# A nanobody against Immunity protein 53

A tryptophan stands on a helix of our target, with glutamates for neighbours and a stretch of valines and aromatic rings nearby. The target is Immunity protein 53 of a polymorphic toxin system from Hymenobacteraceae, possibly just one domain of it.

Here is its sequence: MSDVKERIVKQGFWFYGGSIKKGVMIKAINYDFWYETEKEEGLDMEGEVPKLNENGEMYMITWTDATFNENESFKVGNLDLESTVNLAESVVGKINWIK

And here is the starting nanobody: QVQLQESGGGLVQAGGSLRLSCAASGSTISRAITTWYRQAPGKQREWVATMLGPSRKFYASSVEGRFTLSRDNAKNTVYLQMNSLKPEDTAVYYCNLYEKFESYWGQGTQVTVSS

Every structure and verdict on binding that follows is predicted, and none is measured. Nanobody positions are numbered straight along the chain.

That tryptophan is the target's W34, surrounded by the binder's CDR3. CDR2 lies across the target's W14, Y16, W63 and F74, while CDR1 and the framework meet its V91. Each candidate alters the best design so far and is compared with it.

## The valine patch

We begin with I to L at position 33, in CDR1, where isoleucine rests against the target's V76 and V91. The predicted chance of binding stays about the same. Leucine keeps V91 but leaves V76, so moving the branch seems to offer little, and we keep the starting design.

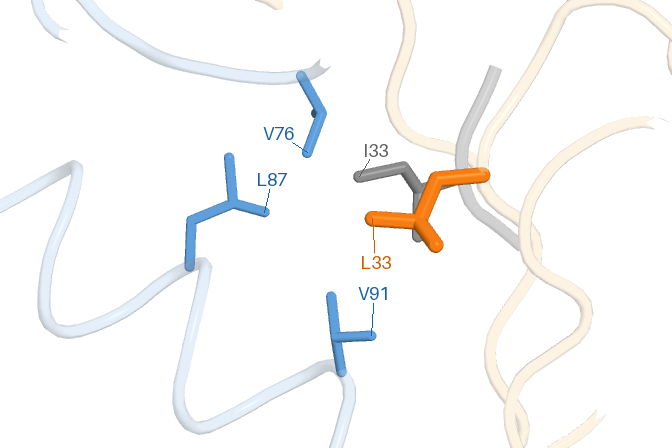
The binder's I to L at position 33 beside target V76, L87 and V91, with the old side chain gray, the new one orange and target residues blue. Dashes in these pictures mark polar contacts in a single prediction; the text follows the consensus of the predictions, so the two can differ.

Next come S to D at position 30 and T to D at position 50. The binder's S30 grazes target F74, while its T50 touches V91 and hydrogen-bonds to the backbone of S90 and V91. The pair is expected to hurt. No reliable pose emerges. A carboxylate may sit poorly against valine and backbone carbonyls, but either mutation could be responsible.

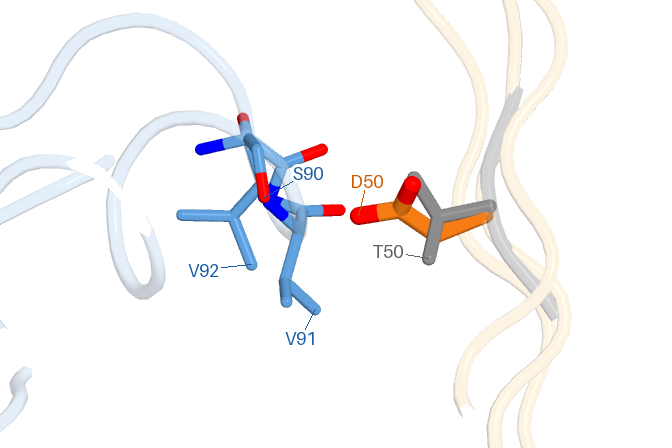
T to D at position 50, laid onto the earlier design's pose, near target S90, V91 and V92.

## The aromatic face and the pocket beside W34

Now take L to Y at position 52 with F to Y at position 101. In CDR2, L52 lies against the target's W63 and F74. In CDR3, F101 nestles among its D32, W34, K51, M58, N78 and L79. This candidate is less likely to bind, by the model, and its placement is uncertain. Either spot may lack room for a tyrosine.

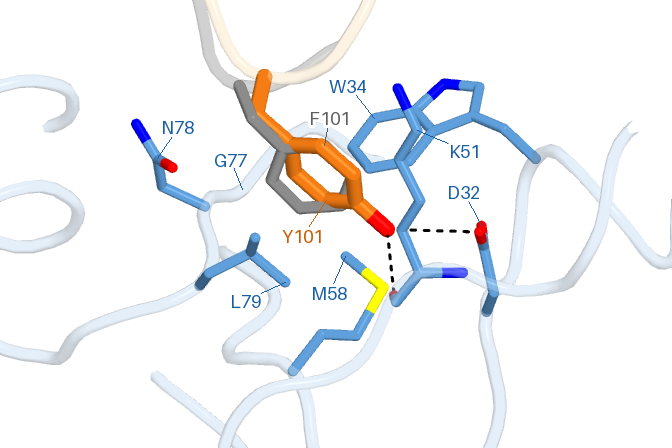
F to Y at position 101, with target W34, M58 and L79.

At those same two spots, we try L to K at position 52 and F to L at position 101. The model makes binding far less likely. Again there is no trustworthy pose, though a charge replacing leucine's greasy contact is a plausible cost.

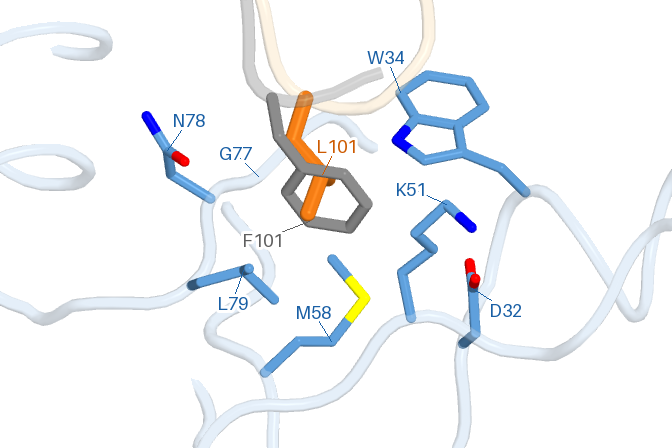
F to L at position 101, with target W34, K51 and L79.

What about F to L at position 101 together with F to L at position 58? The binder's F58, in CDR2, covers target W14, Y16, V91 and V92. No real change is expected, and neither mutation is kept. L58 retains only W14 and Y16, while L101 holds W34, K51, N78 and L79. Since leucine is tolerated at 101 here, lysine at 52 looks the likelier problem in the previous candidate.

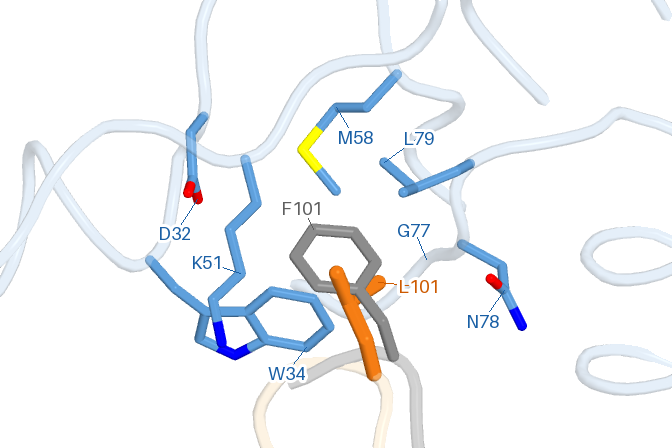
F to L at position 101 among target D32, W34, M58 and N78.

## The acidic helix and the CDR2 loop

We return to I to L at position 33, beside the target's valines, and add E to Y at position 99, a CDR3 glutamate with no lasting contact. Together they are expected to help greatly, and this becomes the best design so far. Y99 leans on target W34 and hydrogen-bonds to E38, while L33 touches F74 and V91. Leucine alone changed little, so tyrosine probably supplies most of the gain, putting a ring and a hydrogen-bond donor where an acid sat near an acidic helix.

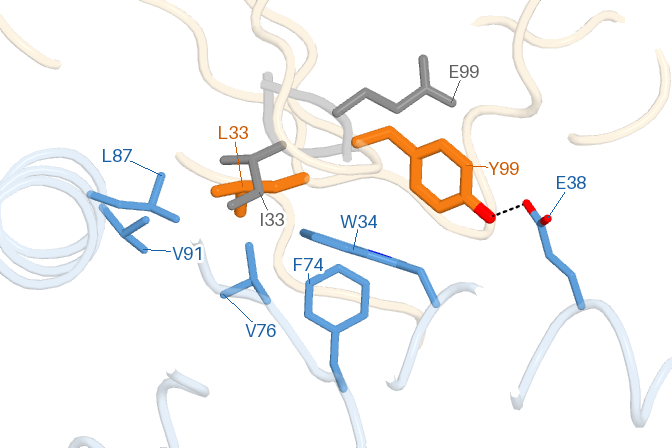
I to L at position 33 and E to Y at position 99, with target W34, E38, F74 and V91.

Consider L to W at position 52 and G to H at position 53. The leucine meets target W63 and F74, and the glycine just brushes F74. By the model, binding becomes less likely. W52 reaches W63, E72, F74 and V91, and H53 skims E72, but contacts with Y16 elsewhere fade. The extra bulk may shift the binder, so touching more need not mean fitting better.

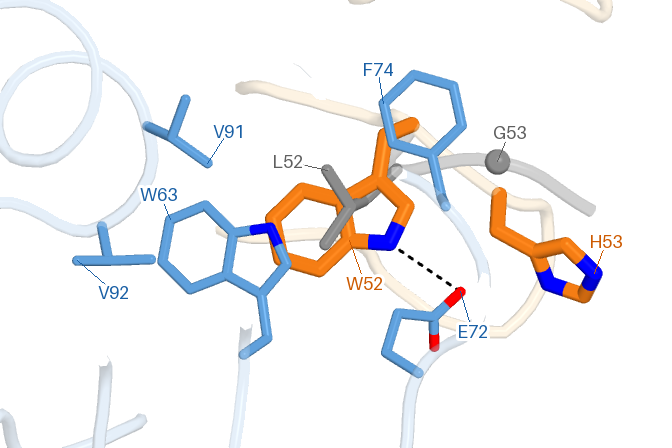
L to W at position 52 and G to H at position 53, near target W63, E72 and F74.

Here is a single mutation, K to L at position 100. This CDR3 lysine lies along target W34 and forms salt bridges with E38 and E48. The change is expected to hurt badly. Leucine keeps only W34, and the binder's neighbouring Y99 loses its hold too. Lysine apparently does two jobs, with its carbon chain on the ring and its charge at the glutamates.

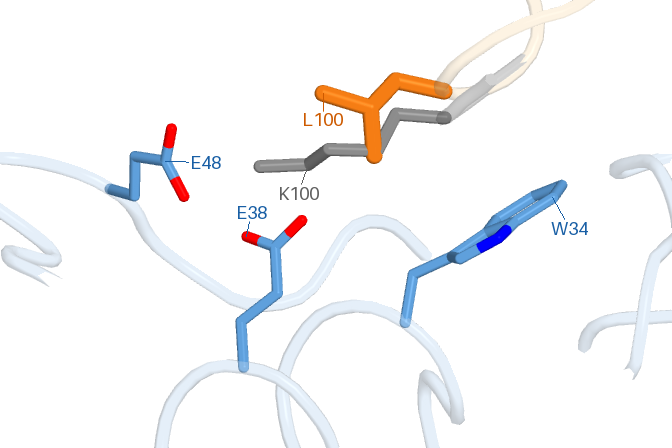
K to L at position 100, with target W34, E38 and E48.

Then we have R to A at position 56, in CDR2. The arginine makes a salt bridge with target E72 and a hydrogen bond to N71. This candidate is more likely to bind, by the model, and we carry it forward. Alanine simply touches E72. The contacts don't explain the gain, although holding a flexible arginine against a loop may cost more than it returns.

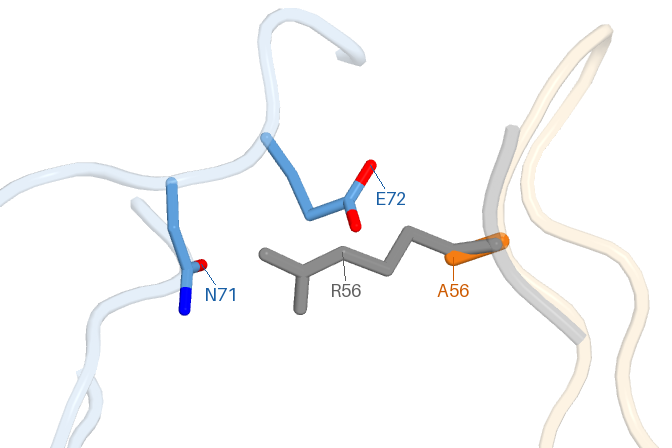
R to A at position 56, beside target N71 and E72.

The next candidate has Y to M at position 59 and Y to Q at position 99. The backbone of Y59, in CDR2, hydrogen-bonds to target Y16, and Y99 engages W34 and E38. We get a design less likely to bind, by the model. M59 hardly reaches Y16, and Q99 finds no stable partner. That fits a need for the ring at 99, though methionine may share the blame.

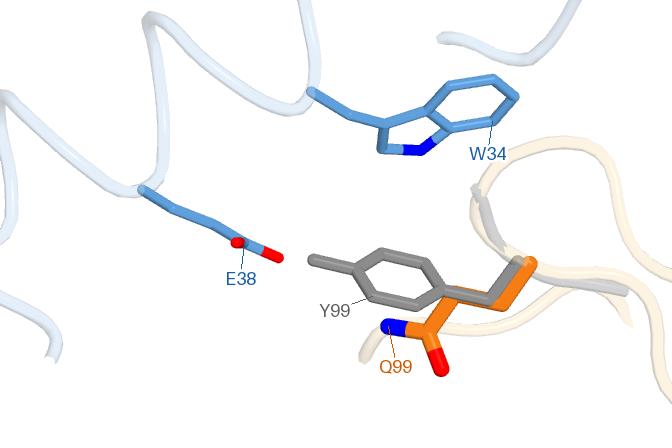
Y to Q at position 99, with target W34 and E38.

Back at the target's W63 and F74, we try L to Y at position 52, along with G to A at position 53, which lightly touches F74. A large loss is expected. Y52 keeps F74 but lets go of W63, and A53 has no steady partner. The loop may need a compact leucine, glycine's backbone freedom, or both.

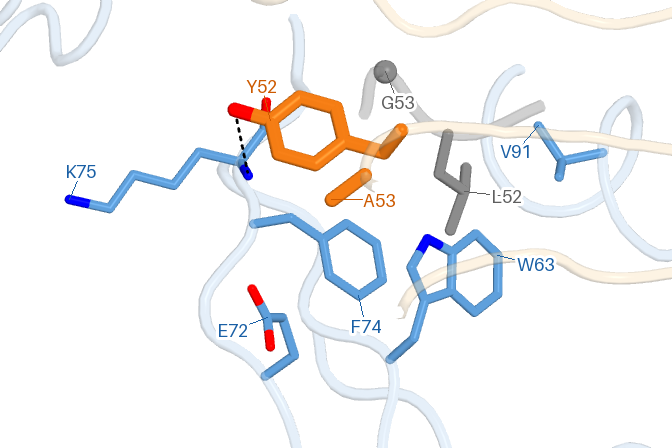
L to Y at position 52 and G to A at position 53, near target W63, F74 and V91.

## The pocket and the strands

Now for F to S at position 101, the ring lodged among target W34, M58, L79 and their neighbours. This is expected to hurt. Serine makes only glancing contact with W34, G77, N78 and L79. Given that leucine was tolerated, the pocket seems to want nonpolar bulk, not necessarily a ring.

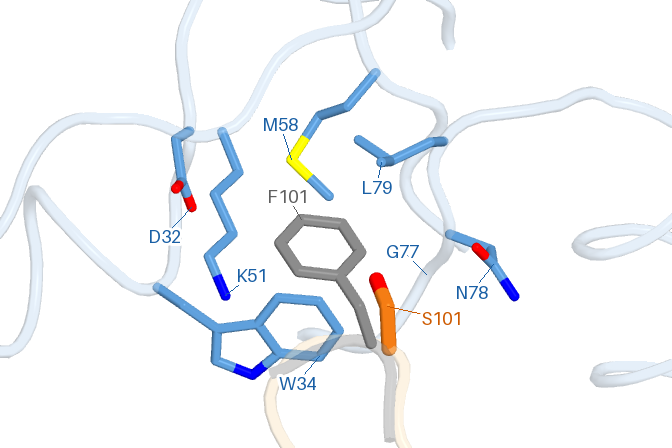
F to S at position 101, with target W34, G77, N78 and L79.

We pair L to Y at position 33 with S to L at position 55. Here L33 contacts target F74, V76 and V91, and S55, in CDR2, hydrogen-bonds to E72. The result is much less likely to bind, by the model. Y33 keeps the valines and hydrogen-bonds to W63, but L55 can only brush E72. Crowding at 33 or the lost serine bond could account for it.

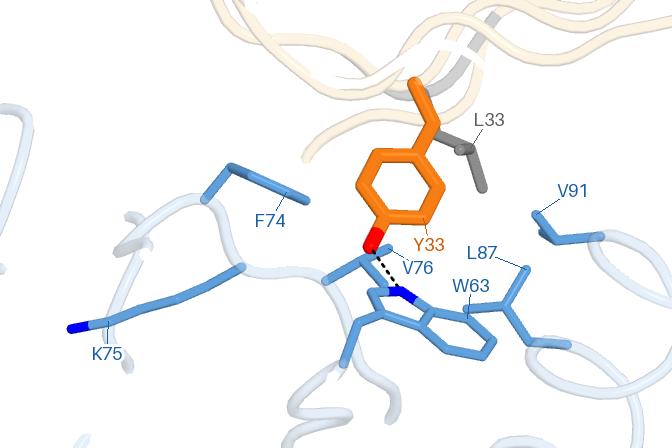
L to Y at position 33, with target W63, F74, V76 and V91.

## The Y16 edge and the helices

Take T to D at position 28 with Y to P at position 59. In CDR1, T28 has no regular contact, while Y59 offers its backbone hydrogen bond to target Y16. These are expected to help, and both join the best design so far. D28 stays clear of the target. P59 settles against Y16 and makes a backbone-to-backbone hydrogen bond with G17, and the binder's W47 regains target V92 and G93. Proline may fix a useful backbone shape, though its effect isn't separated from the aspartate's.

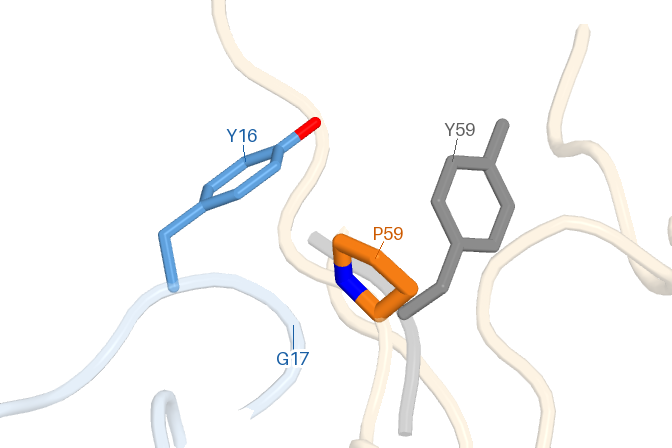
Y to P at position 59, beside target Y16 and G17.

Another candidate combines S to F at position 55 and K to Y at position 100, replacing the partners of target E72 and of W34, E38 and E48. The model rates it far less likely to bind. F55 finds no lasting contact. Y100 touches D32, W34, E38 and K51 and hydrogen-bonds to D32 and the backbone of Y35. These contacts probably cannot replace the salt bridges, although losing serine may matter too.

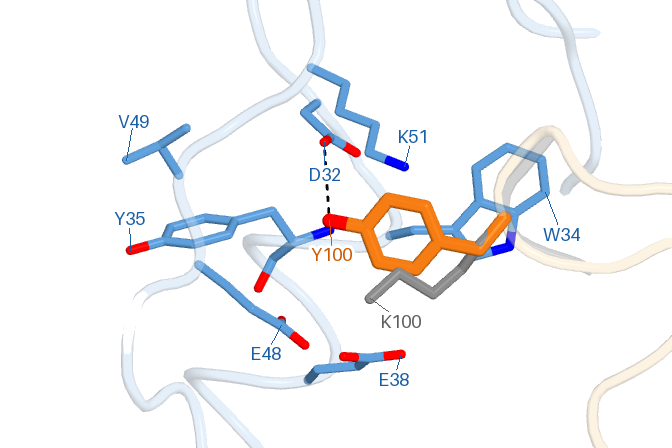
K to Y at position 100, with target D32, W34, E38 and E48.

We also try L to F at position 33, against target V76 and V91, with K to I at position 100, the salt-bridging lysine. This is expected to hurt considerably. F33 extends to F74 and L87, while I100 scarcely meets E38. Losing the charge could be enough to explain it, so the ring's own effect remains unclear.

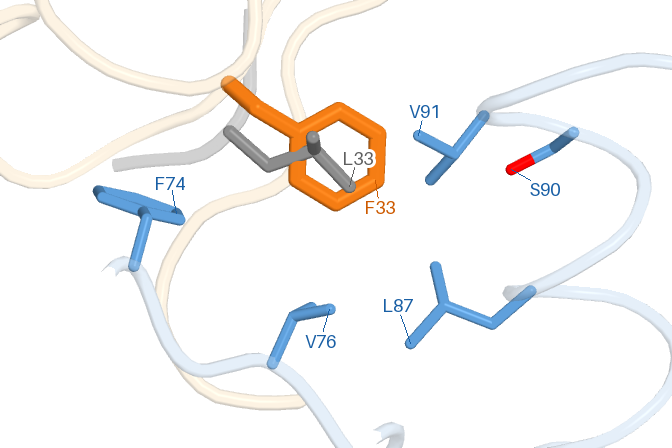
L to F at position 33, with target F74, V76, L87 and V91.

## What this target wants

The best design overall carries D28, L33, A56, P59 and Y99. By the model, it is far more likely to bind than the starting nanobody, and its interface is confidently predicted.

Its sequence is: QVQLQESGGGLVQAGGSLRLSCAASGSDISRALTTWYRQAPGKQREWVATMLGPSAKFPASSVEGRFTLSRDNAKNTVYLQMNSLKPEDTAVYYCNLYYKFESYWGQGTQVTVSS

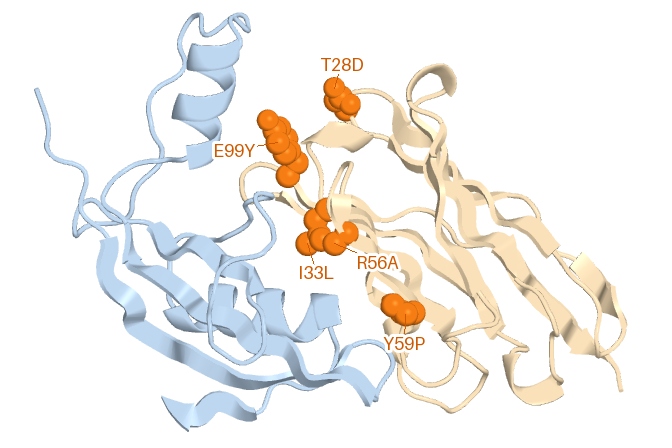
The final complex, with the target pale blue, the binder pale orange and side chains that differ from the start as orange spheres.

The predictions favor a CDR3 that surrounds the target's W34. That means tyrosine at binder position 99 to reach E38, positively charged lysine at 100 for E38 and E48, and a sizeable nonpolar residue at 101. The binder's Y98 also lies against W34, though it was never varied.

Across the valines and aromatic strands, they favor leucine or isoleucine at 33, threonine at 50, leucine at 52 beside glycine at 53, and a hydrophobic residue at 58, supported by framework W47. At the edges, they favor serine at 55 and alanine at 56 for target E72, and proline at 59 for Y16 and G17. Many of these preferences rest on paired mutations and are tentative.

The clearest predicted things to avoid are losing the charge at 100 and shrinking 101 to serine. Be wary, too, of charges at 50 or 52 and large rings at 33 or 52, even when those rings add contacts.